Client: A tyrosine stands out on the target, the N-terminal domain-containing DNA polymerase III delta protein from Candidatus Adlerbacteria. How does this 69-residue minibinder meet it?

Target: MHHAYYIEGPLSLFEPYVAQMKPLWAEKFDRFGVDDARALIERSQLKNFGEATFLIAVGSITTEAQQALLKLFEEPQMGTTFVLIVPHGTIIPTLRSRMLPYPRQDDILPLQDAARFNLATQFLKSSQKERSDYVVKLLKDDEGAREAVRALLNELERELHVRLRKSHIREMREGLEDIAKVRSYVGDRSPSLKMLMEHLALSIPILK

Starting binder: GMTPEELSFYRFLLAYKRILERFIRLSGGEDREFFERKLREQEEYIREYRAEARRRARRRARRGGRPPR

Co-folded model of the target and the binder:
Amino acid sequence: MHHAYYIEGPLSLFEPYVAQMKPLWAEKFDRFGVDDARALIERSQLKNFGEATFLIAVGSITTEAQQALLKLFEEPQMGTTFVLIVPHGTIIPTLRSRMLPYPRQDDILPLQDAARFNLATQFLKSSQKERSDYVVKLLKDDEGAREAVRALLNELERELHVRLRKSHIREMREGLEDIAKVRSYVGDRSPSLKMLMEHLALSIPILK
Amino acid sequence: GMTPEELSFYRFLLAYKRILERFIRLSGGEDREFFERKLREQEEYIREYRAEARRRARRRARRGGRPPR
């Protein structure tokens, strides 16, 4: 078994992988910095006389933190395995060369796909500020931005329809009307996708 | 002036501005600062949209063309 693996995907992969691997140590970080890397290194050096898996999931990871992990992965400890869940395109080449892709897990792949489609639920439960931050991240890849927006609009529409059938909340109906308006403006000649999605982030109610 | 399509979107932009103004009135502290920043961004976007729409209208008038109804 190799000493270090990566899984490229969202933080939502953390829980299913914890359940499958049952690691000695598992931790989830919104932001993983150099101090977090030093703490991980120190913890991994505590003696464990058996096989040990450390599972770390990050929403983001700094270049400095990745550089700190290089030393850890260059001198692997016997019996210790690190598994790092990171966003796509985040791993610097030098750190990637020390790691292998984690073996494909068919039973988690459907869950990973379901987690992607649950982004609408996460969006609906997020604050306006969190939604605004998500919109910025969603739109970073210009090549796929329109497709990503249309997919999110489809999922939001689906979720709001389900909830509207259970209750006649005016805000849900107004949210569906706003989704329809935004969809009508999404196209090759549309105005800023950022402005359209920032509008939805504000106008759609926050669900508990 | 604006075509019907341009006017429809312009009204959408104004509606968004009004929602931001409501949130500013109902909030304080860091939340209010967030909404105030978003309002400034929206006002800038509205100004740019209006300027662009005016340029399109002037081009239509110079060619003797009128927007289709």

Consultant: That is target Tyr185, which hydrogen-bonds to binder Ser8 and lies against Phe9 and Phe12. The binder's first helix continues past target Met195, His199 and Leu202, while its second reaches Lys194 and Glu198. Throughout, residues numbered above 100 are the target's, and the rest are the binder's. All structures and binding outcomes here are computed predictions, not measurements.

Client: Binder Phe12 rests against target Lys181, Val182, Tyr185, Leu196 and His199. Is the Phe12→Leu variant worth pursuing for binding?

Consultant: Not for binding, which is predicted to stay about the same. Leucine keeps only Lys181 and Tyr185, so a smaller hydrophobic group seems adequate in this setting. The start remains the running best.

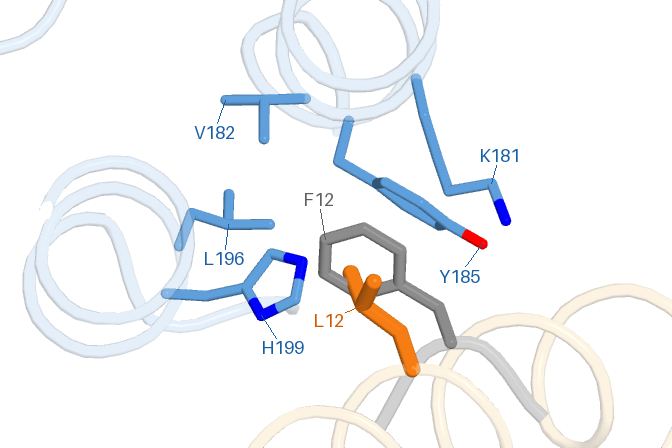
Phe12→Leu beside target Lys181, Tyr185 and His199, with the old side chain gray, the new one orange and target residues blue. Only one of the repeated predictions is pictured each time, with dashes for its possible hydrogen bonds; a bond that most other predictions lack is treated as absent in the text.

Client: Tyr16, a turn further along, touches Met195, Glu198, His199 and Leu202. What would you anticipate from Tyr16→Ile?

Consultant: A predicted decline. The modelled binder has no reliable placement, so there are no contacts to explain why.

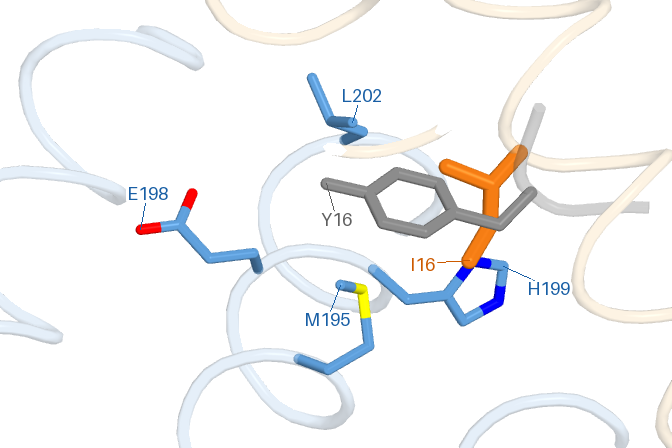
Tyr16→Ile with target Met195, Glu198, His199 and Leu202.

Client: Phe9 lies against Tyr185, Pro191 and Leu196, adjoining Phe12's patch. Is Phe9→Val + Phe12→Asn likely to make the binder stickier?

Consultant: No, it is predicted to be less sticky, and its position on the target is uncertain. Removing both rings plausibly strips too much hydrophobic cover from Tyr185 and Leu196, though neither substitution can be blamed alone.

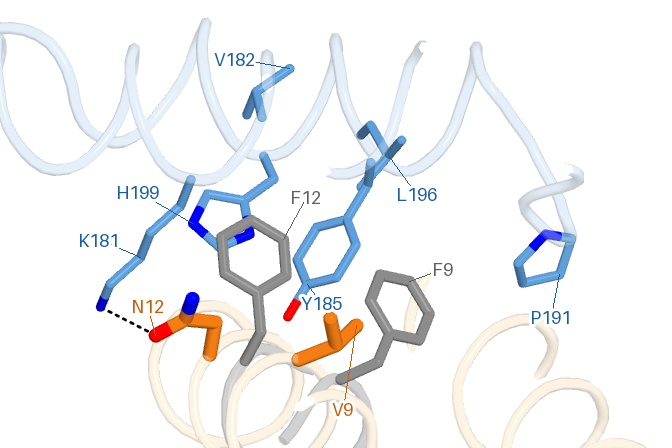
Phe9→Val + Phe12→Asn with target Tyr185, Pro191, Leu196 and His199.

Client: On the second helix, Glu30 grazes Lys129, and Phe34 leans on Lys129 and Ser132. Is binding preserved with Glu30→Asp + Phe34→Ile?

Consultant: Yes, essentially preserved in the prediction. Neither new residue holds a lasting contact, and the Lys38 hydrogen bond to Ser132 and the Glu41 salt bridge to Lys194 also go. This edge may contribute little. The start is still the running best.

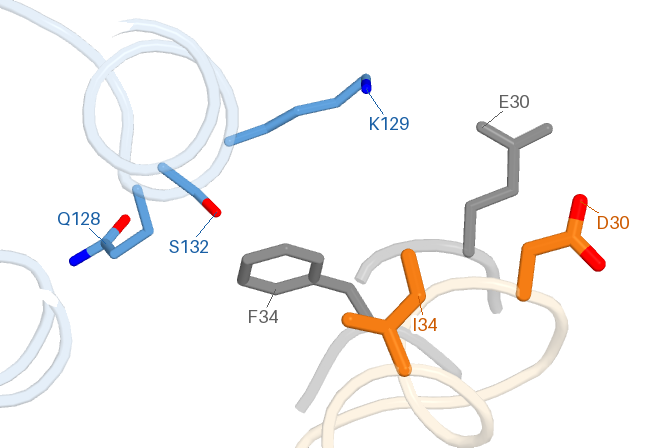
Glu30→Asp + Phe34→Ile near target Gln128, Lys129 and Ser132.

Client: Back to Phe9, on Tyr185, Pro191 and Leu196. Is Phe9→Arg worth pursuing?

Consultant: Not for predicted binding, which hardly moves. Arginine keeps Tyr185 and Pro191, forms a salt bridge with Asp188 and hydrogen-bonds to the Ser190 backbone, while Leu13 reaches Pro191. But Phe12 loses Val182, and Phe23 and Phe35 lose Leu202, so gains and losses may cancel.

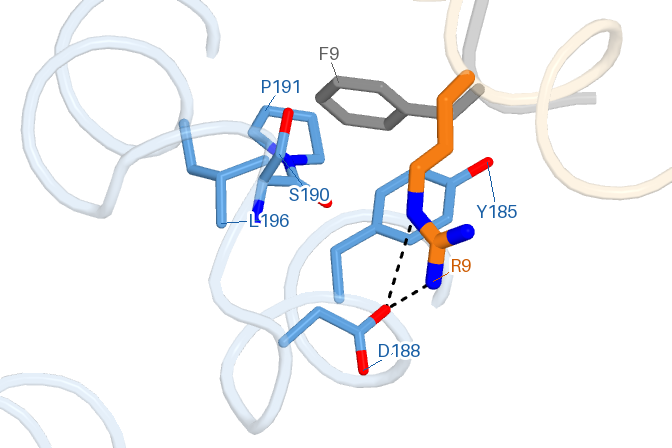
Phe9→Arg with target Tyr185, Asp188, Ser190 and Pro191.

Client: Ile19, on the first helix, touches Leu202. Would changing it along with that same phenylalanine, as Phe9→Tyr + Ile19→Lys, make the binder stickier?

Consultant: Yes, it is predicted to be stickier, and becomes the running best. Tyr9 keeps a ring against Tyr185 and Pro191 and adds a hydrogen bond to the Ser192 backbone. Lys19 pairs with Asp178 and touches Ser203. Elsewhere, Ser8 gains a backbone hydrogen bond to Tyr185, and Tyr16 loses Met195. The added polar links probably help, but the credit cannot be divided.

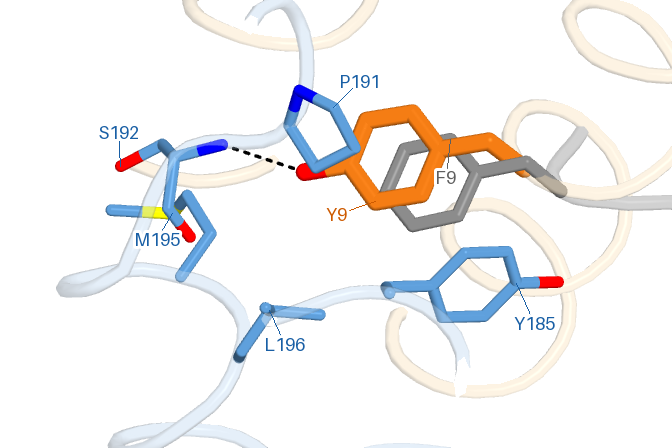
Phe9→Tyr with target Tyr185, Pro191 and Ser192.

Client: Tyr16 now contacts Glu198, His199 and Leu202. What would you expect from Tyr16→Asn?

Consultant: Essentially no change in computed binding. Asparagine sits against His199 and hydrogen-bonds to it, which may make up for the ring's broader contact.

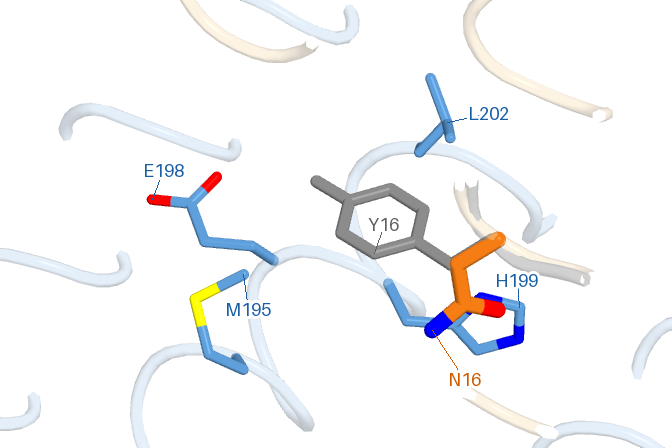
Tyr16→Asn with target Glu198, His199 and Leu202.

Client: And is binding preserved if that same tyrosine is replaced through Tyr16→Leu?

Consultant: Yes, modelled binding is essentially preserved. Leucine touches His199 and Leu202, so the ring appears dispensable. Isoleucine fared worse, but in the starting binder, so shape and background are confounded. The running best keeps Tyr16.

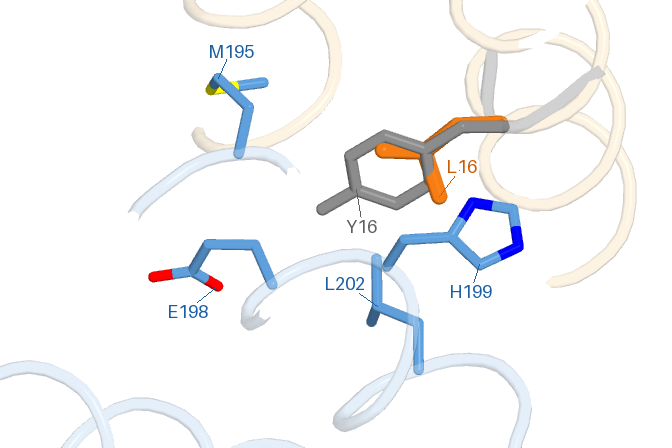
Tyr16→Leu with target Glu198, His199 and Leu202.

Client: Phe12 still spans Lys181, Val182, Tyr185, Leu196 and His199, while Gln42 on the second helix just brushes Met195. Is Phe12→Leu + Gln42→Thr worth pursuing?

Consultant: Yes, it is predicted to bind better, and both substitutions carry forward. Leu12 holds Tyr185, Leu196 and His199, Thr42 only brushes Met195, and Tyr9 gains Leu196. Leucine alone was neutral earlier, which hints at Thr42 or the combination, but the background differs and the contacts offer no clear explanation.

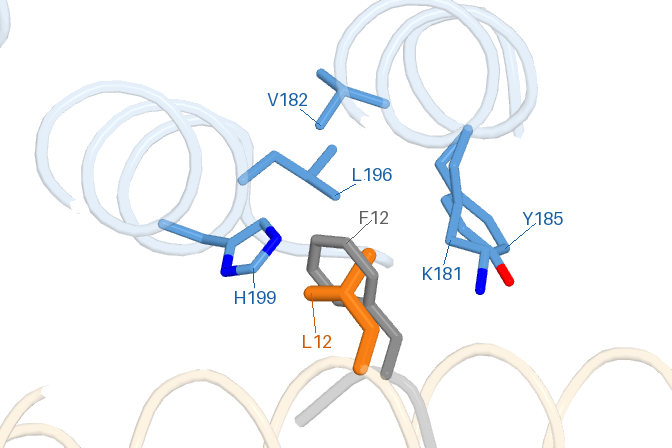
Phe12→Leu with target Tyr185, Leu196 and His199.

Client: With Tyr16 still against Glu198, His199 and Leu202, what would you anticipate from Tyr16→Thr?

Consultant: A predicted improvement, giving a new running best. Thr16 hydrogen-bonds to His199, and Thr42 now settles onto Met195. Asparagine also bonded to His199 without a gain, so that bond is unlikely to be the whole story. Threonine's compact shape may let the neighbouring residues fit more closely.

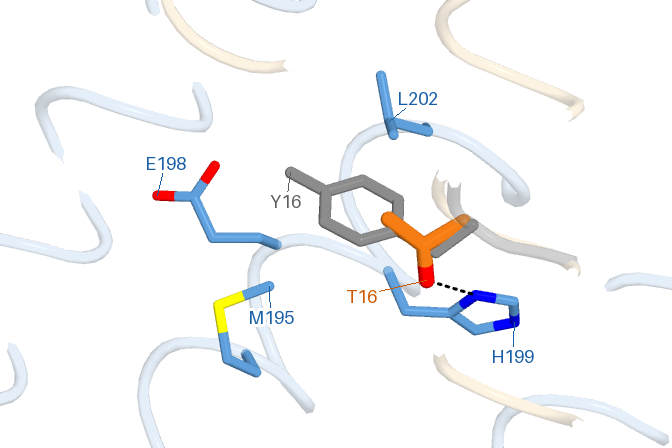
Tyr16→Thr with target Met195, Glu198, His199 and Leu202.

Client: Arg56, late in the second helix, has no persistent target contact. Is Arg56→Lys likely to make the binder stickier?

Consultant: No, binding is expected to be about unchanged. Lysine skims Ser190, and Thr42 loses its hold on Met195. Exchanging positive side chains at the rim seems to matter little, and Arg56 stays.

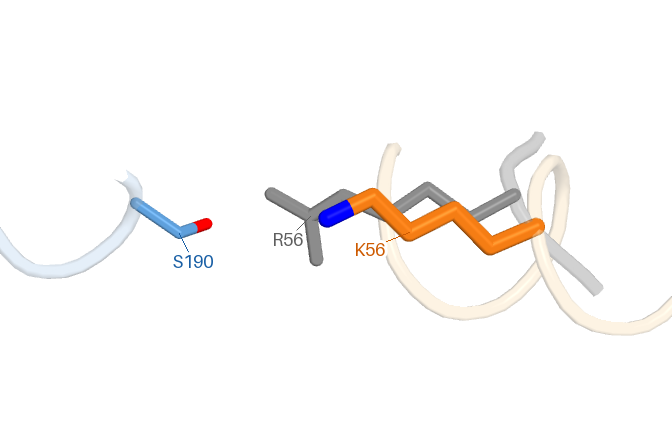
Arg56→Lys near target Ser190.

Client: Leu12 currently touches Lys181, Tyr185, Leu196 and His199. Is binding preserved on going back, with Leu12→Phe?

Consultant: Preserved and improved, by prediction, so this becomes the running best. The ring adds Val182, and both Thr16 and Lys19 now press against His199, although Tyr9 loses Leu196. Phenylalanine and leucine were level in the starting binder, so the benefit of filling this patch probably depends on the surrounding residues.

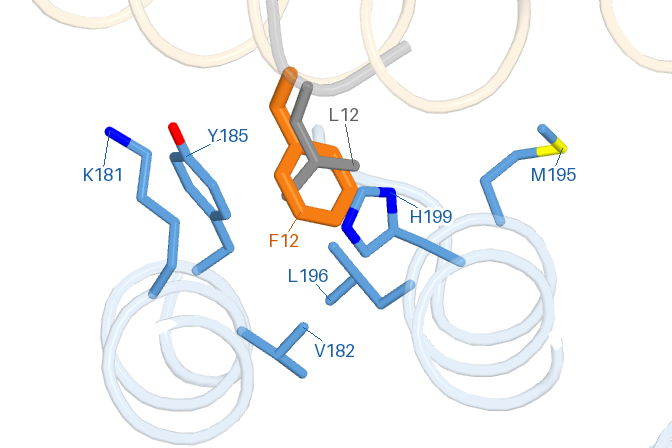
Leu12→Phe with target Lys181, Val182, Tyr185, Leu196 and His199.

Client: Phe12 fills that patch again. On the second helix, Lys38 hydrogen-bonds to Ser132 and forms a salt bridge with Glu198, though it is close to the positive Lys194. Is Phe12→Trp + Lys38→Glu worth pursuing?

Consultant: No, it is predicted to bind far worse. Tryptophan keeps the ring's contacts and adds Asp178, while Glu38 loses both polar links and puts a negative charge beside Glu198. Repulsion is a plausible cause, but tryptophan's bulk could also contribute.

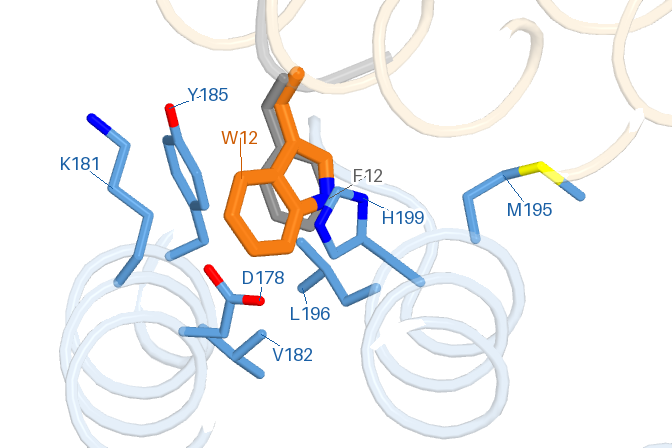
Phe12→Trp with target Asp178, Lys181, Val182, Tyr185 and His199.

Client: Tyr45, also on the second helix, lies on Ser192 and Met195 and hydrogen-bonds to the Ser192 backbone. Arg56 now bonds to Ser190. What would you anticipate from Tyr45→Ile + Arg56→Thr?

Consultant: A large predicted decline. Ile45 keeps only Met195, Thr56 makes no lasting contact, and Tyr9 loses its own bond to Ser192. Together the substitutions seem to release the target loop from Ser190 to Ser192. Isoleucine's side chain can cover a methionine but cannot hydrogen-bond.

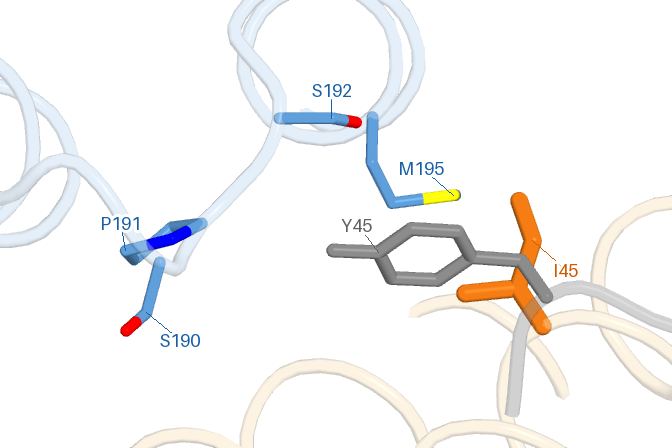
Tyr45→Ile with target Ser190, Pro191, Ser192 and Met195.

Client: Thr16 both touches His199 and hydrogen-bonds to it. Is Thr16→Ala likely to make the binder stickier?

Consultant: No, it is predicted to be far less sticky. Alanine still touches His199 but loses the bond. Tyr9's bond to Ser192 also goes, as do the contacts of Leu13 with Met195 and Lys19 with His199, although Thr42 gains a bond to His199. Since leucine was tolerated earlier without a hydroxyl, alanine may suffer from offering neither polarity nor bulk.

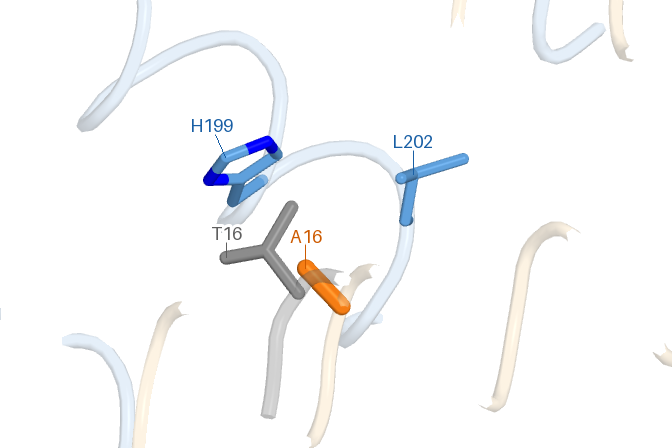
Thr16→Ala with target His199 and Leu202.

Client: Leu20, on the first helix, rests on Leu202, and Lys38 holds Ser132 and Glu198. Is binding preserved with Leu20→Phe + Lys38→Asn?

Consultant: No, computed binding is reduced. Phe20 still meets Leu202, but Asn38 scarcely reaches Ser132 or Glu198, and Phe34 loses a contact with Gln128. A short, neutral side chain cannot form the salt bridge, which may explain the drop, though the larger residue at 20 is not cleared.

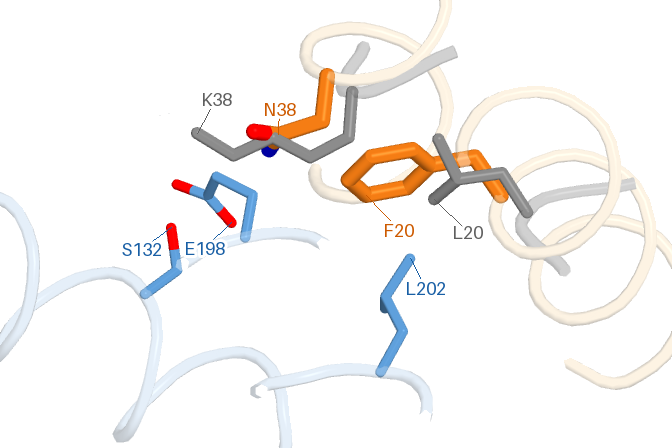
Leu20→Phe + Lys38→Asn with target Ser132, Glu198 and Leu202.

Client: Glu41, a turn beyond Lys38, forms a salt bridge with Lys194. Is Glu41→Asp worth pursuing?

Consultant: Not for binding, where the prediction is about level. The shorter aspartate no longer holds Lys194, suggesting that this bridge adds little, as is common for charge pairs exposed to water. Glu41 stays.

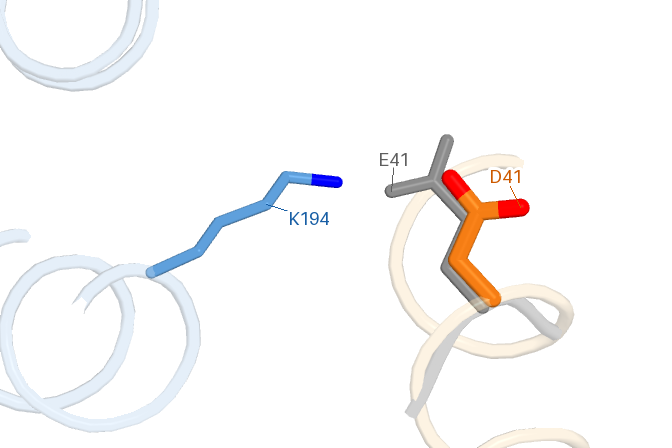
Glu41→Asp near target Lys194.

Client: Leu13, on the first helix, sits against Met195. What would you expect from Leu13→Phe?

Consultant: Essentially no predicted change, so Leu13 stays. The ring reaches Pro191 and Leu196 as well as Met195, and Tyr9 trades its Ser192 bond for one to Asp188. Ser8 loses its hydrogen bonds to Tyr185, so the extra packing may be offset by lost polar contacts.

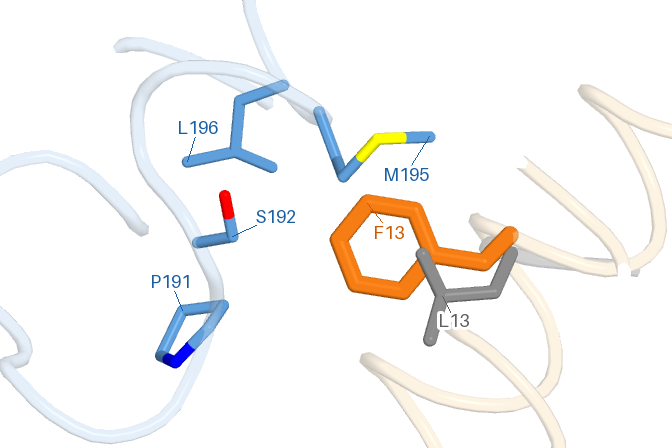
Leu13→Phe with target Pro191, Ser192, Met195 and Leu196.

Client: Which design comes out best overall?

Consultant: The one carrying Phe9→Tyr + Tyr16→Thr + Ile19→Lys + Gln42→Thr, with phenylalanine back at 12. It is predicted to bind far better than the start, and its interface is modelled with confidence.

Final binder: GMTPEELSYYRFLLATKRKLERFIRLSGGEDREFFERKLRETEEYIREYRAEARRRARRRARRGGRPPR

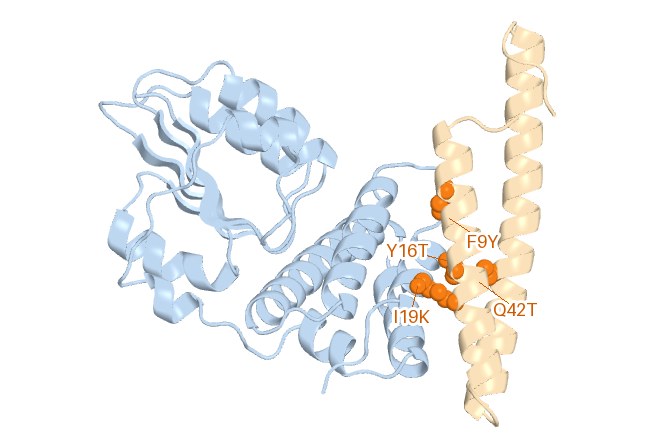
The whole final complex, with the target pale blue, the binder pale orange and side chains that differ from the start as orange spheres.

Client: So what does this target want from a binder?

Consultant: The predictions favor a hydrophobic core edged with well-placed polar groups. On the binder's first helix, that means phenylalanine at 12 across target Val182, Tyr185, Leu196 and His199, and compact, hydrogen-bonding threonine at 16 against His199. Ser8 bonds to Tyr185, Leu13 and Thr42 cover Met195, and Leu20, Phe23 and Phe35 surround Leu202. Lys19 ends up lying along His199, Leu202 and Ser203, without its earlier salt bridge.

They also favor tyrosines at 9 and 45 that bond to the backbone of target Ser192, and a long, positive side chain at 38 facing Glu198, although the support for these comes from paired substitutions. Positions 13, 30, 34, 41 and 56 tolerate the fairly conservative changes made there in the neutral variants. The predictions argue against removing both rings at 9 and 12, placing alanine at 16 (or isoleucine, in the starting binder), and making combinations that give up the Glu198 salt bridge or the hydrogen bonds to the loop around Ser192.